The surface this minibinder covers on inosine-5'-monophosphate dehydrogenase is mostly helical, a patch of aliphatic side chains bordered by lysines and other polar residues. All structures and effects here are computed, with none measured by experiment.

Target sequence: MYKILVSDIMTREPLVISPNANLLECAKKMVKKKTGSLLLVEKKKLIGLISTQDILWALVKKSQKDLSSIQAKDISPKKIAVIKPSATLEEALKKMKKSRFERLPVIDNNELVGLITTKDILSFNPEIYPELQEFAEIREEARKLKLVKKAKEKKMSGFREGICEECGNYGRLERHKGMLICVSCKEA

Starting binder, with four helices, which is the current lead to begin with: SSREEERAIAERMLEDELGITTEDMARTRERLGEEMADRLIELARRVREEGPDAIFDFLEGLIQ

Predicted complex (target, then binder):
Amino acid sequence: MYKILVSDIMTREPLVISPNANLLECAKKMVKKKTGSLLLVEKKKLIGLISTQDILWALVKKSQKDLSSIQAKDISPKKIAVIKPSATLEEALKKMKKSRFERLPVIDNNELVGLITTKDILSFNPEIYPELQEFAEIREEARKLKLVKKAKEKKMSGFREGICEECGNYGRLERHKGMLICVSCKEA
Amino acid sequence: SSREEERAIAERMLEDELGITTEDMARTRERLGEEMADRLIELARRVREEGPDAIFDFLEGLIQ
């Protein structure tokens, strides 16, 4: 019986930065690379993790406007949930739920070898979405998909809104005998 | 009382979406200014509507 492993779908070149980098450097790299987090790595070892939320919190909680004066390692969370490359996707999902982290660094022999995220799991197996709904990024992705689907269905159905040419009421209209009329007028 | 309801909603959004307390906002207004406080309120609203990716736009504004 074959099971999909973390190593089968993980990002193998996750974005990293020196733990001695300041928060301004972190923010610039996050924006440039369009990533919500960076792994703090020194000599292939994971030292910490910093996210856009961590930078926001440093700004607000420390009341510190000068991000260049704060080192990333000083605000990185103390506890970082990690996972082995040989773990199954089910084990990864369970750990993400327990830790409430949407991203797990992948560690092998005390070295960083990758990164697995809830989005990686969803992209690989979209049918697992119900198990991922508790994560905010996944709920937002689903909301976006519903809006696209709704727009496509509106286009495909021929649905129109406007003033009924028979009764003058505003509402959903259907084409009937060359007119756009509401359901009530169509059924009469 | 409508202003009080709007203030309570903003304070709840800040804490729920960003983990920012009323005390945090008081310090922000004092040390970083009212403009920053207003931007954080808008950010909380955008995070609720668009998700945590809205924080990217906020950071981009800070580093430019």
């Amino acid at each position: 019986m074959y099971k999909i492993l973390v190593s089968d779908i993980m990002t193998r070149e996750p974005l990293v930065i020196s733990p001695n980098a300041n928060l301004l450097e972190c923010a610039k790299k996050m924006v440039k690379k369009k990533t919500g987090s960076l792994l703090l790595v020194e000599k292939k070892k994971l030292i910490g993790l910093i996210s856009t939320q961590d930078i926001l919190w440093a700004l607000v909680k420390k009341s510190q406007k000068d991000l260049s004066s704060i080192q990333a390692k000083d605000i990185s969370p103390k506890k970082i949930a990690v996972i082995k490359p040989s773990a199954t996707l089910e084990e990864a999902l369970k750990k993400m739920k327990k830790s409430r982290f949407e991203r797990l660094p992948v560690i092998d022999n005390n070295e960083l070898v990758g990164l697995i995220t809830t989005k990686d799991i969803l992209s690989f197996n979209p049918e697992i979405y119900p198990e991922l709904q508790e994560f905010a990024e996944i709920r937002e992705e689903a909301r976006k998909l519903k809006l696209v689907k709704k727009a496509k269905e509106k286009k495909m159905s021929g649905f129109r809104e406007g003033i009924c040419e028979e009764c003058g009421n505003y509402g959903r209209l259907e084409r009937h005998k060359g007119m756009l009329i509401c359901v009530s007028c169509k059924e009469a | 009382s409508s202003r009080e309801e709007e203030r309570a909603i903003a304070e709840r959004m800040l804490e729920d979406e960003l983990g920012i307390t009323t005390e945090d906002m008081a310090r922000t207004r004092e040390r970083l200014g009212e403009e920053m406080a207003d931007r954080l309120i808008e950010l909380a609203r955008r995070v609720r509507e668009e998700g945590p990716d809205a924080i990217f736009d906020f950071l981009e504004g800070l580093i430019q």

The first variant combines D53Y, E60M and I63F in helix 4. Binder D53 has no steady target contact, E60 rests on target V31, and I63 nestles among target L24, A27, K28 and V31. With these replacements, predicted binding comes out far weaker than for the current lead. The model cannot place the binder reliably. Phenylalanine may be too bulky for the niche at 63, but it is not tested alone.

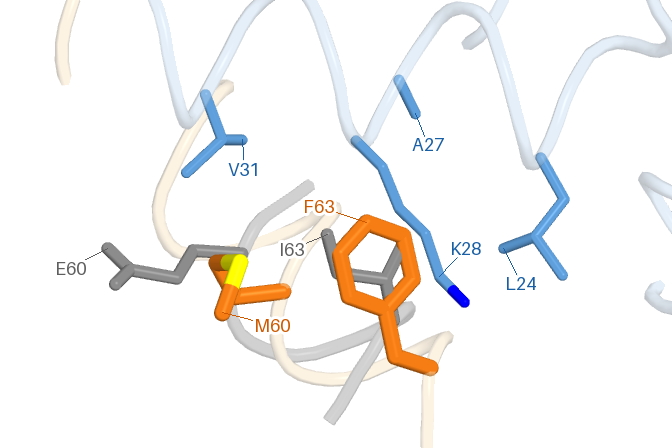
Binder I63F and E60M by target L24, A27, K28 and V31, with old side chains gray, new ones orange and target residues blue. Here and below, any dashes link polar atoms that lie close in one sampled model; only those that persist from model to model count as bonds in the text.

Next come D24K, D53N and L59A. Binder D24 lies against target V60 and forms a salt bridge with K61, D53 is free of the target, and binder L59 touches target T52 and I55. Set against the current lead, this variant is a much weaker predicted binder. No dependable pose emerges. Plausibly the lysine repels target K61, or the alanine leaves a hydrophobic gap.

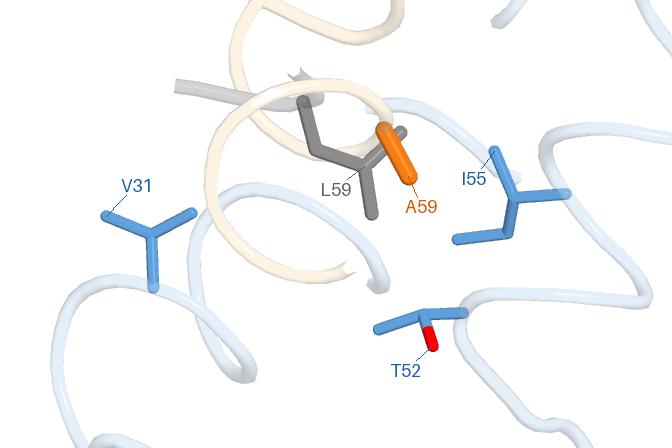
Binder L59A, overlaid on the earlier pose, with target V31, T52 and I55.

L18F, E50D and F56L touch three different helices. Binder L18 leans on target L56 and makes backbone hydrogen bonds to Q53 and W57, E50 grazes target E140 and R143, and F56 covers target M30 and K34. By the model's reckoning, the variant binds about as well as the current lead, which stays. F18 meets target Q53 and L56 without those hydrogen bonds, D50 brushes K146, and the new leucine reaches M30, V31 and K34. These hydrophobic swaps seem tolerated, though gains and losses could cancel.

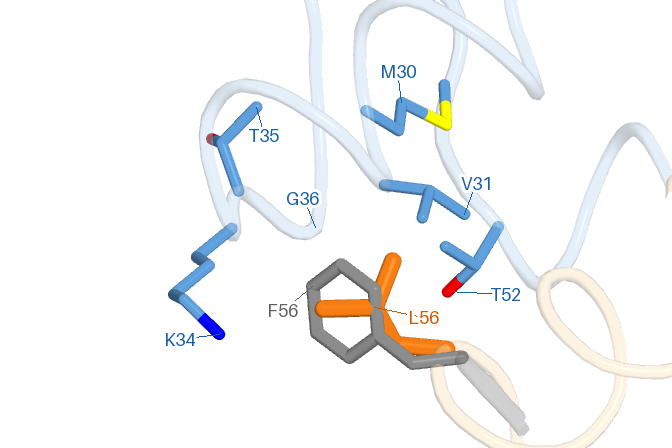
Binder F56L with target M30, V31, K34 and T35.

L32Q changes a helix 2 leucine that sits against target L59 and K65. Judged against the current lead, its predicted hold is far looser. The glutamine hydrogen-bonds to the backbone of target L59, but the leucine's packing goes, as does binder F58's contact with that residue. A polar amide is probably a poor cover for this greasy spot.

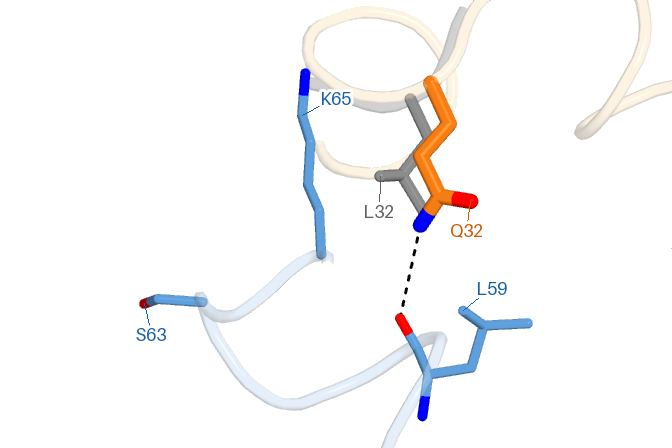
Binder L32Q with target L59, S63 and K65.

In the variant with E17R, L40V and L62Y, the original binder E17 skims target Q53, L40 rests on V60, and L62 just reaches target L59. According to the prediction, these replacements make the binder worse at holding the target. Y62 settles against target L59 and L67, and V40 still touches V60, but binder D24 loses V60 and R17 comes near target R139. That meeting of positive charges may contribute.

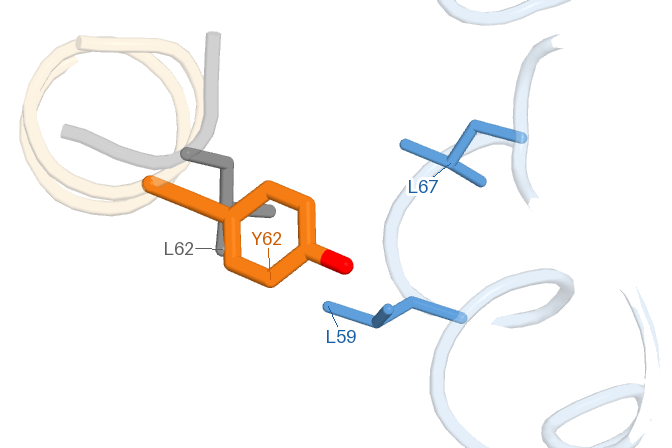
Binder L62Y with target L59 and L67.

P52E replaces a proline at the start of helix 4 that has no steady target contact. This replacement strengthens predicted binding, and the variant becomes the current lead. The contacts do not explain why, since E52 lies near the like-charged target E137 and binder R27 loses its hydrogen bond to the K61 backbone. An effect on the local shape of the binder is one possibility.

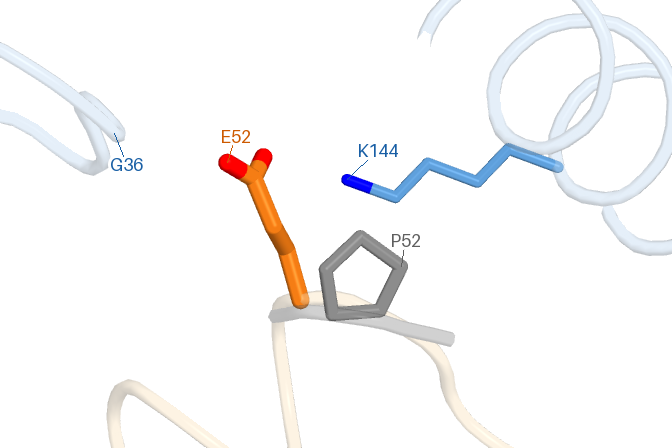
Binder P52E, with the old binder overlaid on the new pose, beside target G36 and K144.

On that background come L32F, F56Y and L62E. Here binder L32 touches target L59 and S63, F56 lies over M30, K34 and T35, and L62 meets L67. With this set, computed binding comes out far weaker than for the current lead. The binder's placement becomes uncertain. Extra bulk, a hydroxyl and a charge all arrive at hydrophobic positions, and any could be responsible.

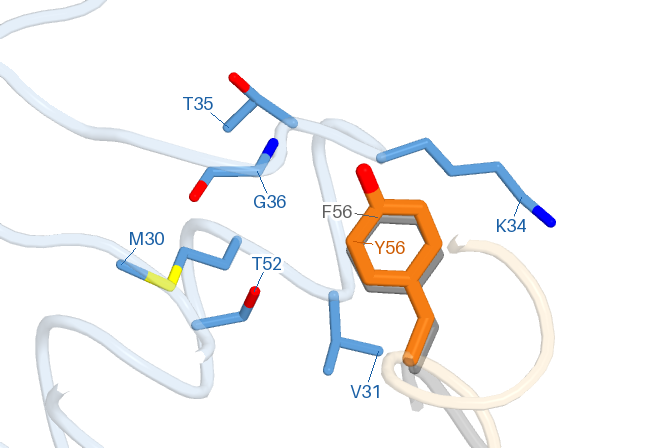
Binder F56Y with target M30, V31, K34 and T35.

D16E lengthens an acidic helix 1 side chain that makes no lasting target contact. Set against the current lead, the variant is predicted to be an equivalent binder, and it is not kept. E16 also stays clear of the target, so a change that preserves the charge presumably matters little.

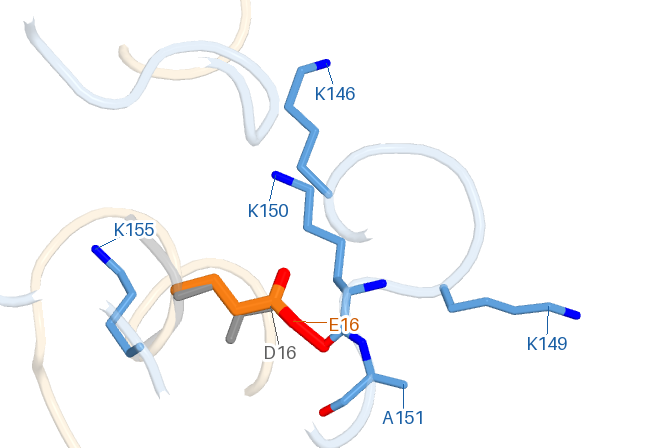
Binder D16E, with the old binder overlaid on the new pose, and target K146, K149 and K150.

Next door, E17M replaces a glutamate that has no steady target contact in the current lead. By the model's reckoning, this variant is the weaker binder. The methionine only brushes target Q53 and L56, while binder M36, L40 and L59 lose their contacts with target L59, V60 and I55, respectively. It seems to disturb packing elsewhere for little return.

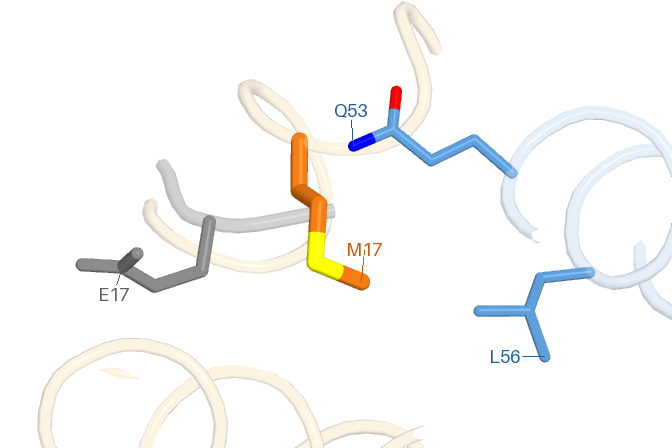
Binder E17M with target Q53 and L56.

A10G, A44G and R48A each shorten a side chain. Binder A10 in helix 1 and A44 in helix 3 make no steady target contact, and R48 grazes target R143. Judged against the current lead, the variant's predicted hold is firmer, so it takes over, carrying these replacements along with P52E. The glycines remain out of contact and A48 makes a backbone hydrogen bond to R143, although binder L59 loses target I55 and I63 loses L24. Removing an arginine beside another arginine may relieve repulsion, but the credit cannot be assigned to any one replacement.

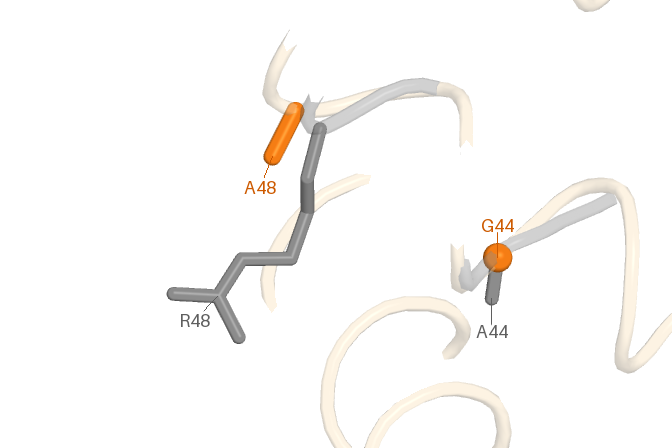
Binder R48A and A44G, with no target residue near enough to draw.

The next variant has E15I, I20V and L32Q. Binder E15 is off the interface, loop residue I20 rests on target V60, and L32 now spans target L59, S63 and K65. According to the prediction, the binder becomes much worse at holding the target. I15 makes no steady contact and V20 keeps V60, while Q32 touches K65 and hydrogen-bonds to the target L59 backbone. The backbone bonds from binder G19 to K61 and from A48 to R143 disappear. Given its earlier result, L32Q is the likeliest cause.

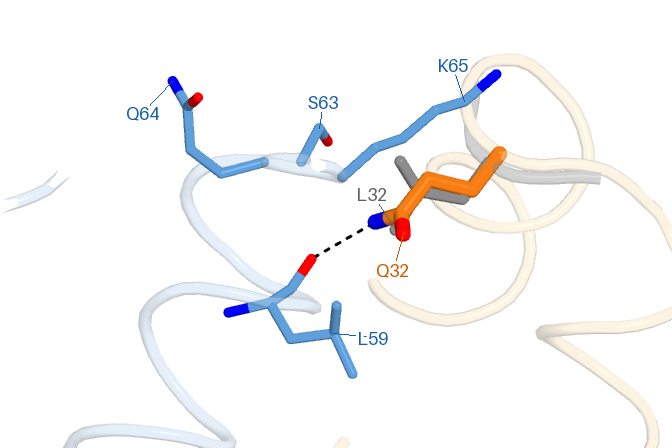
Binder L32Q, with the old binder overlaid on the new pose, by target L59, S63 and K65.

I20V and L32Q are also tried with E17M, again replacing the residues on target V60 and L59 plus a glutamate with no steady contact. This combination weakens predicted binding. The pose shifts, with M17 against target Q53 and L56, V20 still on V60, and Q32 touching S63 and bonding to the L59 backbone. Binder L18 gains packing against Q53 and W57, but its backbone bond to Q53 and that of G19 to K61 are lost. The new packing may compensate in part.

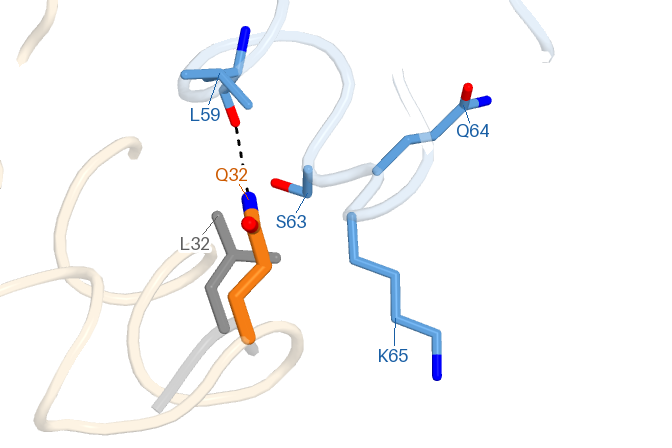
Binder L32Q with target L59, S63, Q64 and K65.

L32Q is then made alone in this background, removing the leucine from target L59, S63 and K65. Predicted binding comes out far weaker than for the current lead. Q32 keeps K65 and again bonds to the target L59 backbone, but the pose moves and binder M36 comes away from that leucine. This supports the idea that a hydrogen bond cannot stand in for hydrophobic cover here.

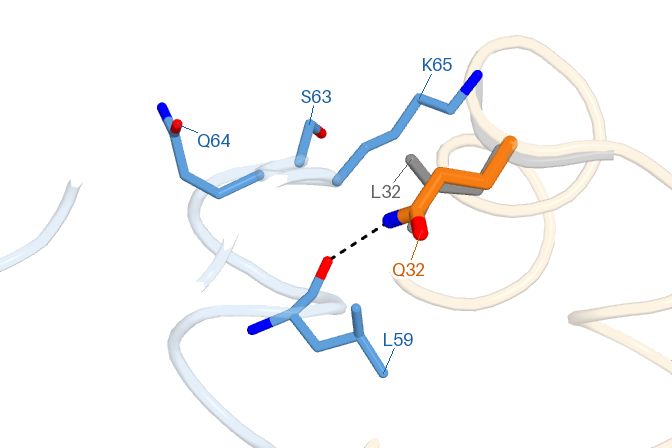
Binder L32Q, with the old binder overlaid on the new pose, beside target L59, S63, Q64 and K65.

Now take R31S, E52K and F58Y. Binder R31 lies along target S63, E52 sits near E137 with a backbone hydrogen bond to E140, and F58 covers target L56 and L59. Set against the current lead, this variant is a far weaker predicted binder. S31 only skims K65, K52 hydrogen-bonds to Q53, and Y58 keeps only L56. Binder L18 also loses target L56 and M36 loses L59, so thinner cover on these leucines may outweigh any relief of charge repulsion.

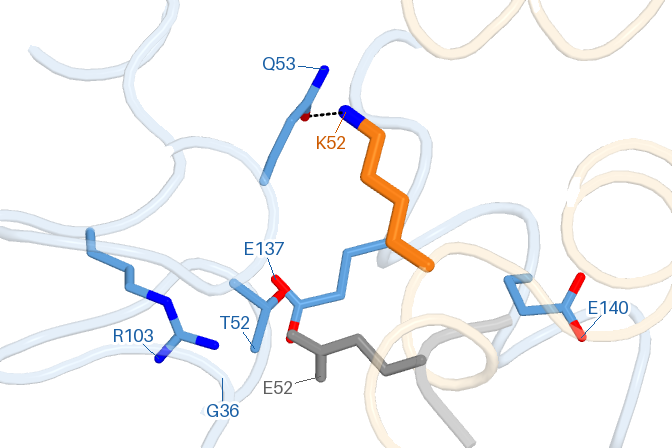
Binder E52K with target Q53, R103, E137 and E140.

V47D, I55L and L59V alter three aliphatic residues. Binder V47 grazes target R143, I55 sits on target T52 and L56, and binder L59 touches T52. By the model's reckoning, the variant binds much more weakly than the current lead. It has no trustworthy pose. The changed branching may fit poorly around T52, or the aspartate may unsettle helix 3.

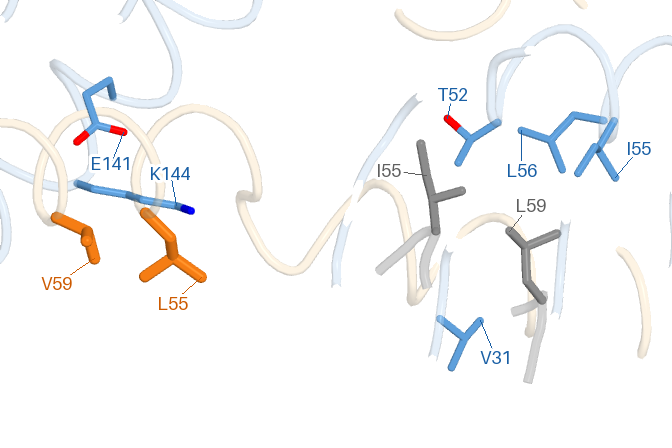
Binder I55L and L59V, overlaid on the earlier pose, with target V31, T52, I55 and L56.

E17M is also made alone in this background, where the glutamate still lacks a steady target contact. Judged against the current lead, its computed hold is far looser. M17 lies against target Q53, but the backbone bonds from binder L18 to Q53 and G19 to K61 vanish, along with M36's contact with target L59. The methionine probably pulls its neighbors out of position. The combination with I20V and L32Q lost less than either E17M or L32Q does alone, so these effects do not simply add.

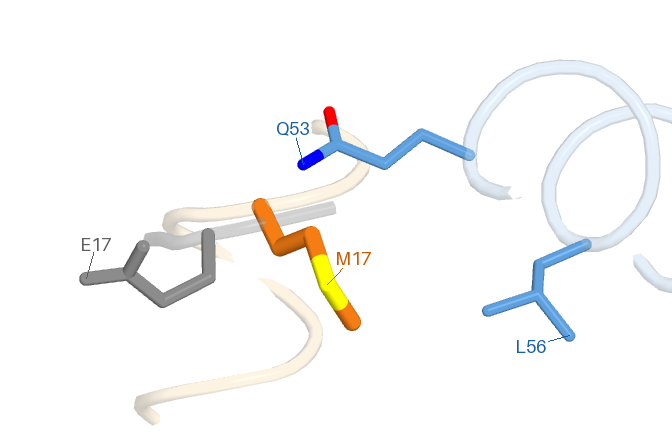
Binder E17M, with the old binder overlaid on the new pose, by target Q53 and L56.

E49Y, G51K and I55Y add bulk around the turn into helix 4. Binder E49 brushes target R143, G51 brushes E140 and R143, and I55 rests on target T52 and L56. According to the prediction, the binder becomes far worse at holding the target. Y49 lies against R143 with a backbone bond to it, K51 makes a backbone bond to E140, and Y55 adds Q53, while binder L18 loses its bond to Q53. The added contacts do not explain the drop, though the turn may need its glycine or the tyrosine at 55 may crowd the interface.

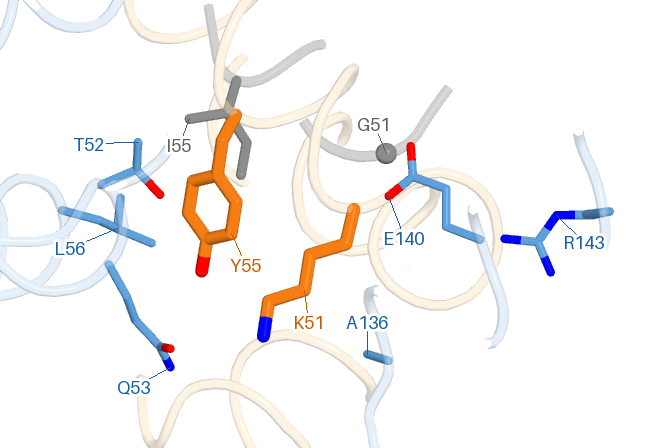
Binder I55Y and G51K with target T52, Q53, L56, E140 and R143.

In the variant with E15L, L32M and E52R, the original binder E15 is clear of the target, L32 spans target L59, S63 and K65, and E52 lies by E137 and E140. These replacements weaken predicted binding. L15 makes no steady contact, M32 keeps the leucine's partners, and R52 gains a salt bridge to E140 and a hydrogen bond to Q53. Binder M36, however, loses target L59, which may cost more than the salt bridge returns.

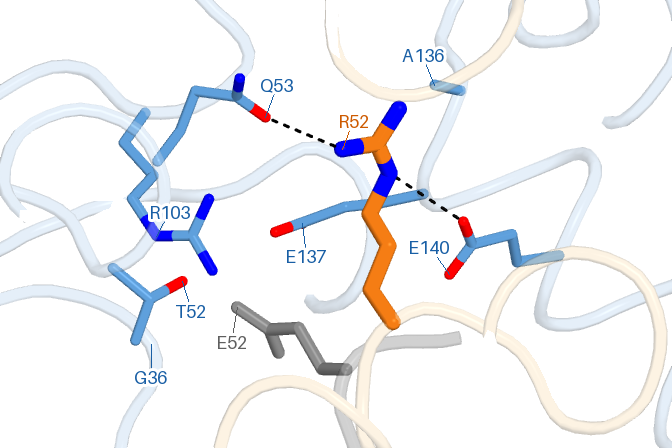
Binder E52R with target Q53, R103, E137 and E140.

The best design overall carries A10G, A44G, R48A and P52E. It is predicted to bind far better than the start, with a confidently modelled interface.

Final binder: SSREEERAIGERMLEDELGITTEDMARTRERLGEEMADRLIELGRRVAEEGEDAIFDFLEGLIQ

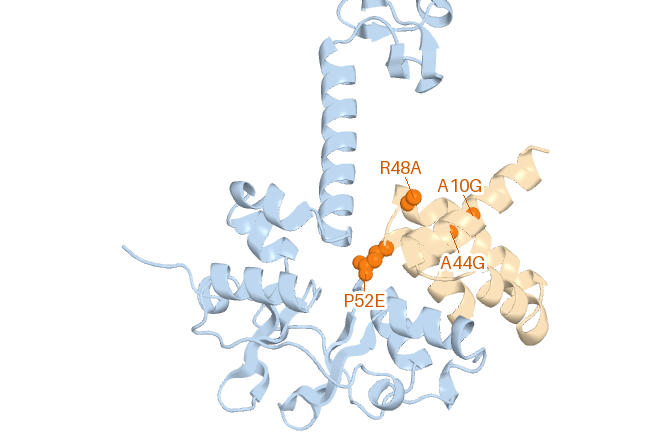
The whole final complex, with the target pale blue, the binder pale orange and side chains that differ from the start as orange spheres.

The predictions favor close hydrophobic cover of target L56, L59 and V60, supplied by binder L18, I20, L32, M36, L40, L43 and F58. Leucine at 32 has the most direct support. Along helix 4, they favor keeping aliphatic I55 and L59 against target T52, a hydrophobic residue at 56 over M30 and K34, and I63 by A27, K28 and V31, though these positions were only changed in groups. The best model also retains the salt bridge from binder D24 to target K61 and the backbone bonds from L18 and G19 to Q53, W57 and K61.

The predicted gains come at the edge, from glutamate at binder position 52 and from alanine at 48 together with glycines at 10 and 44. The predictions argue against glutamine at 32 and methionine at 17 and, less directly, against positive charge at 17, 24 or 52 and larger aromatic side chains at 55 or 63. They generally do not reward a new peripheral contact that comes at the expense of the central packing or those backbone bonds.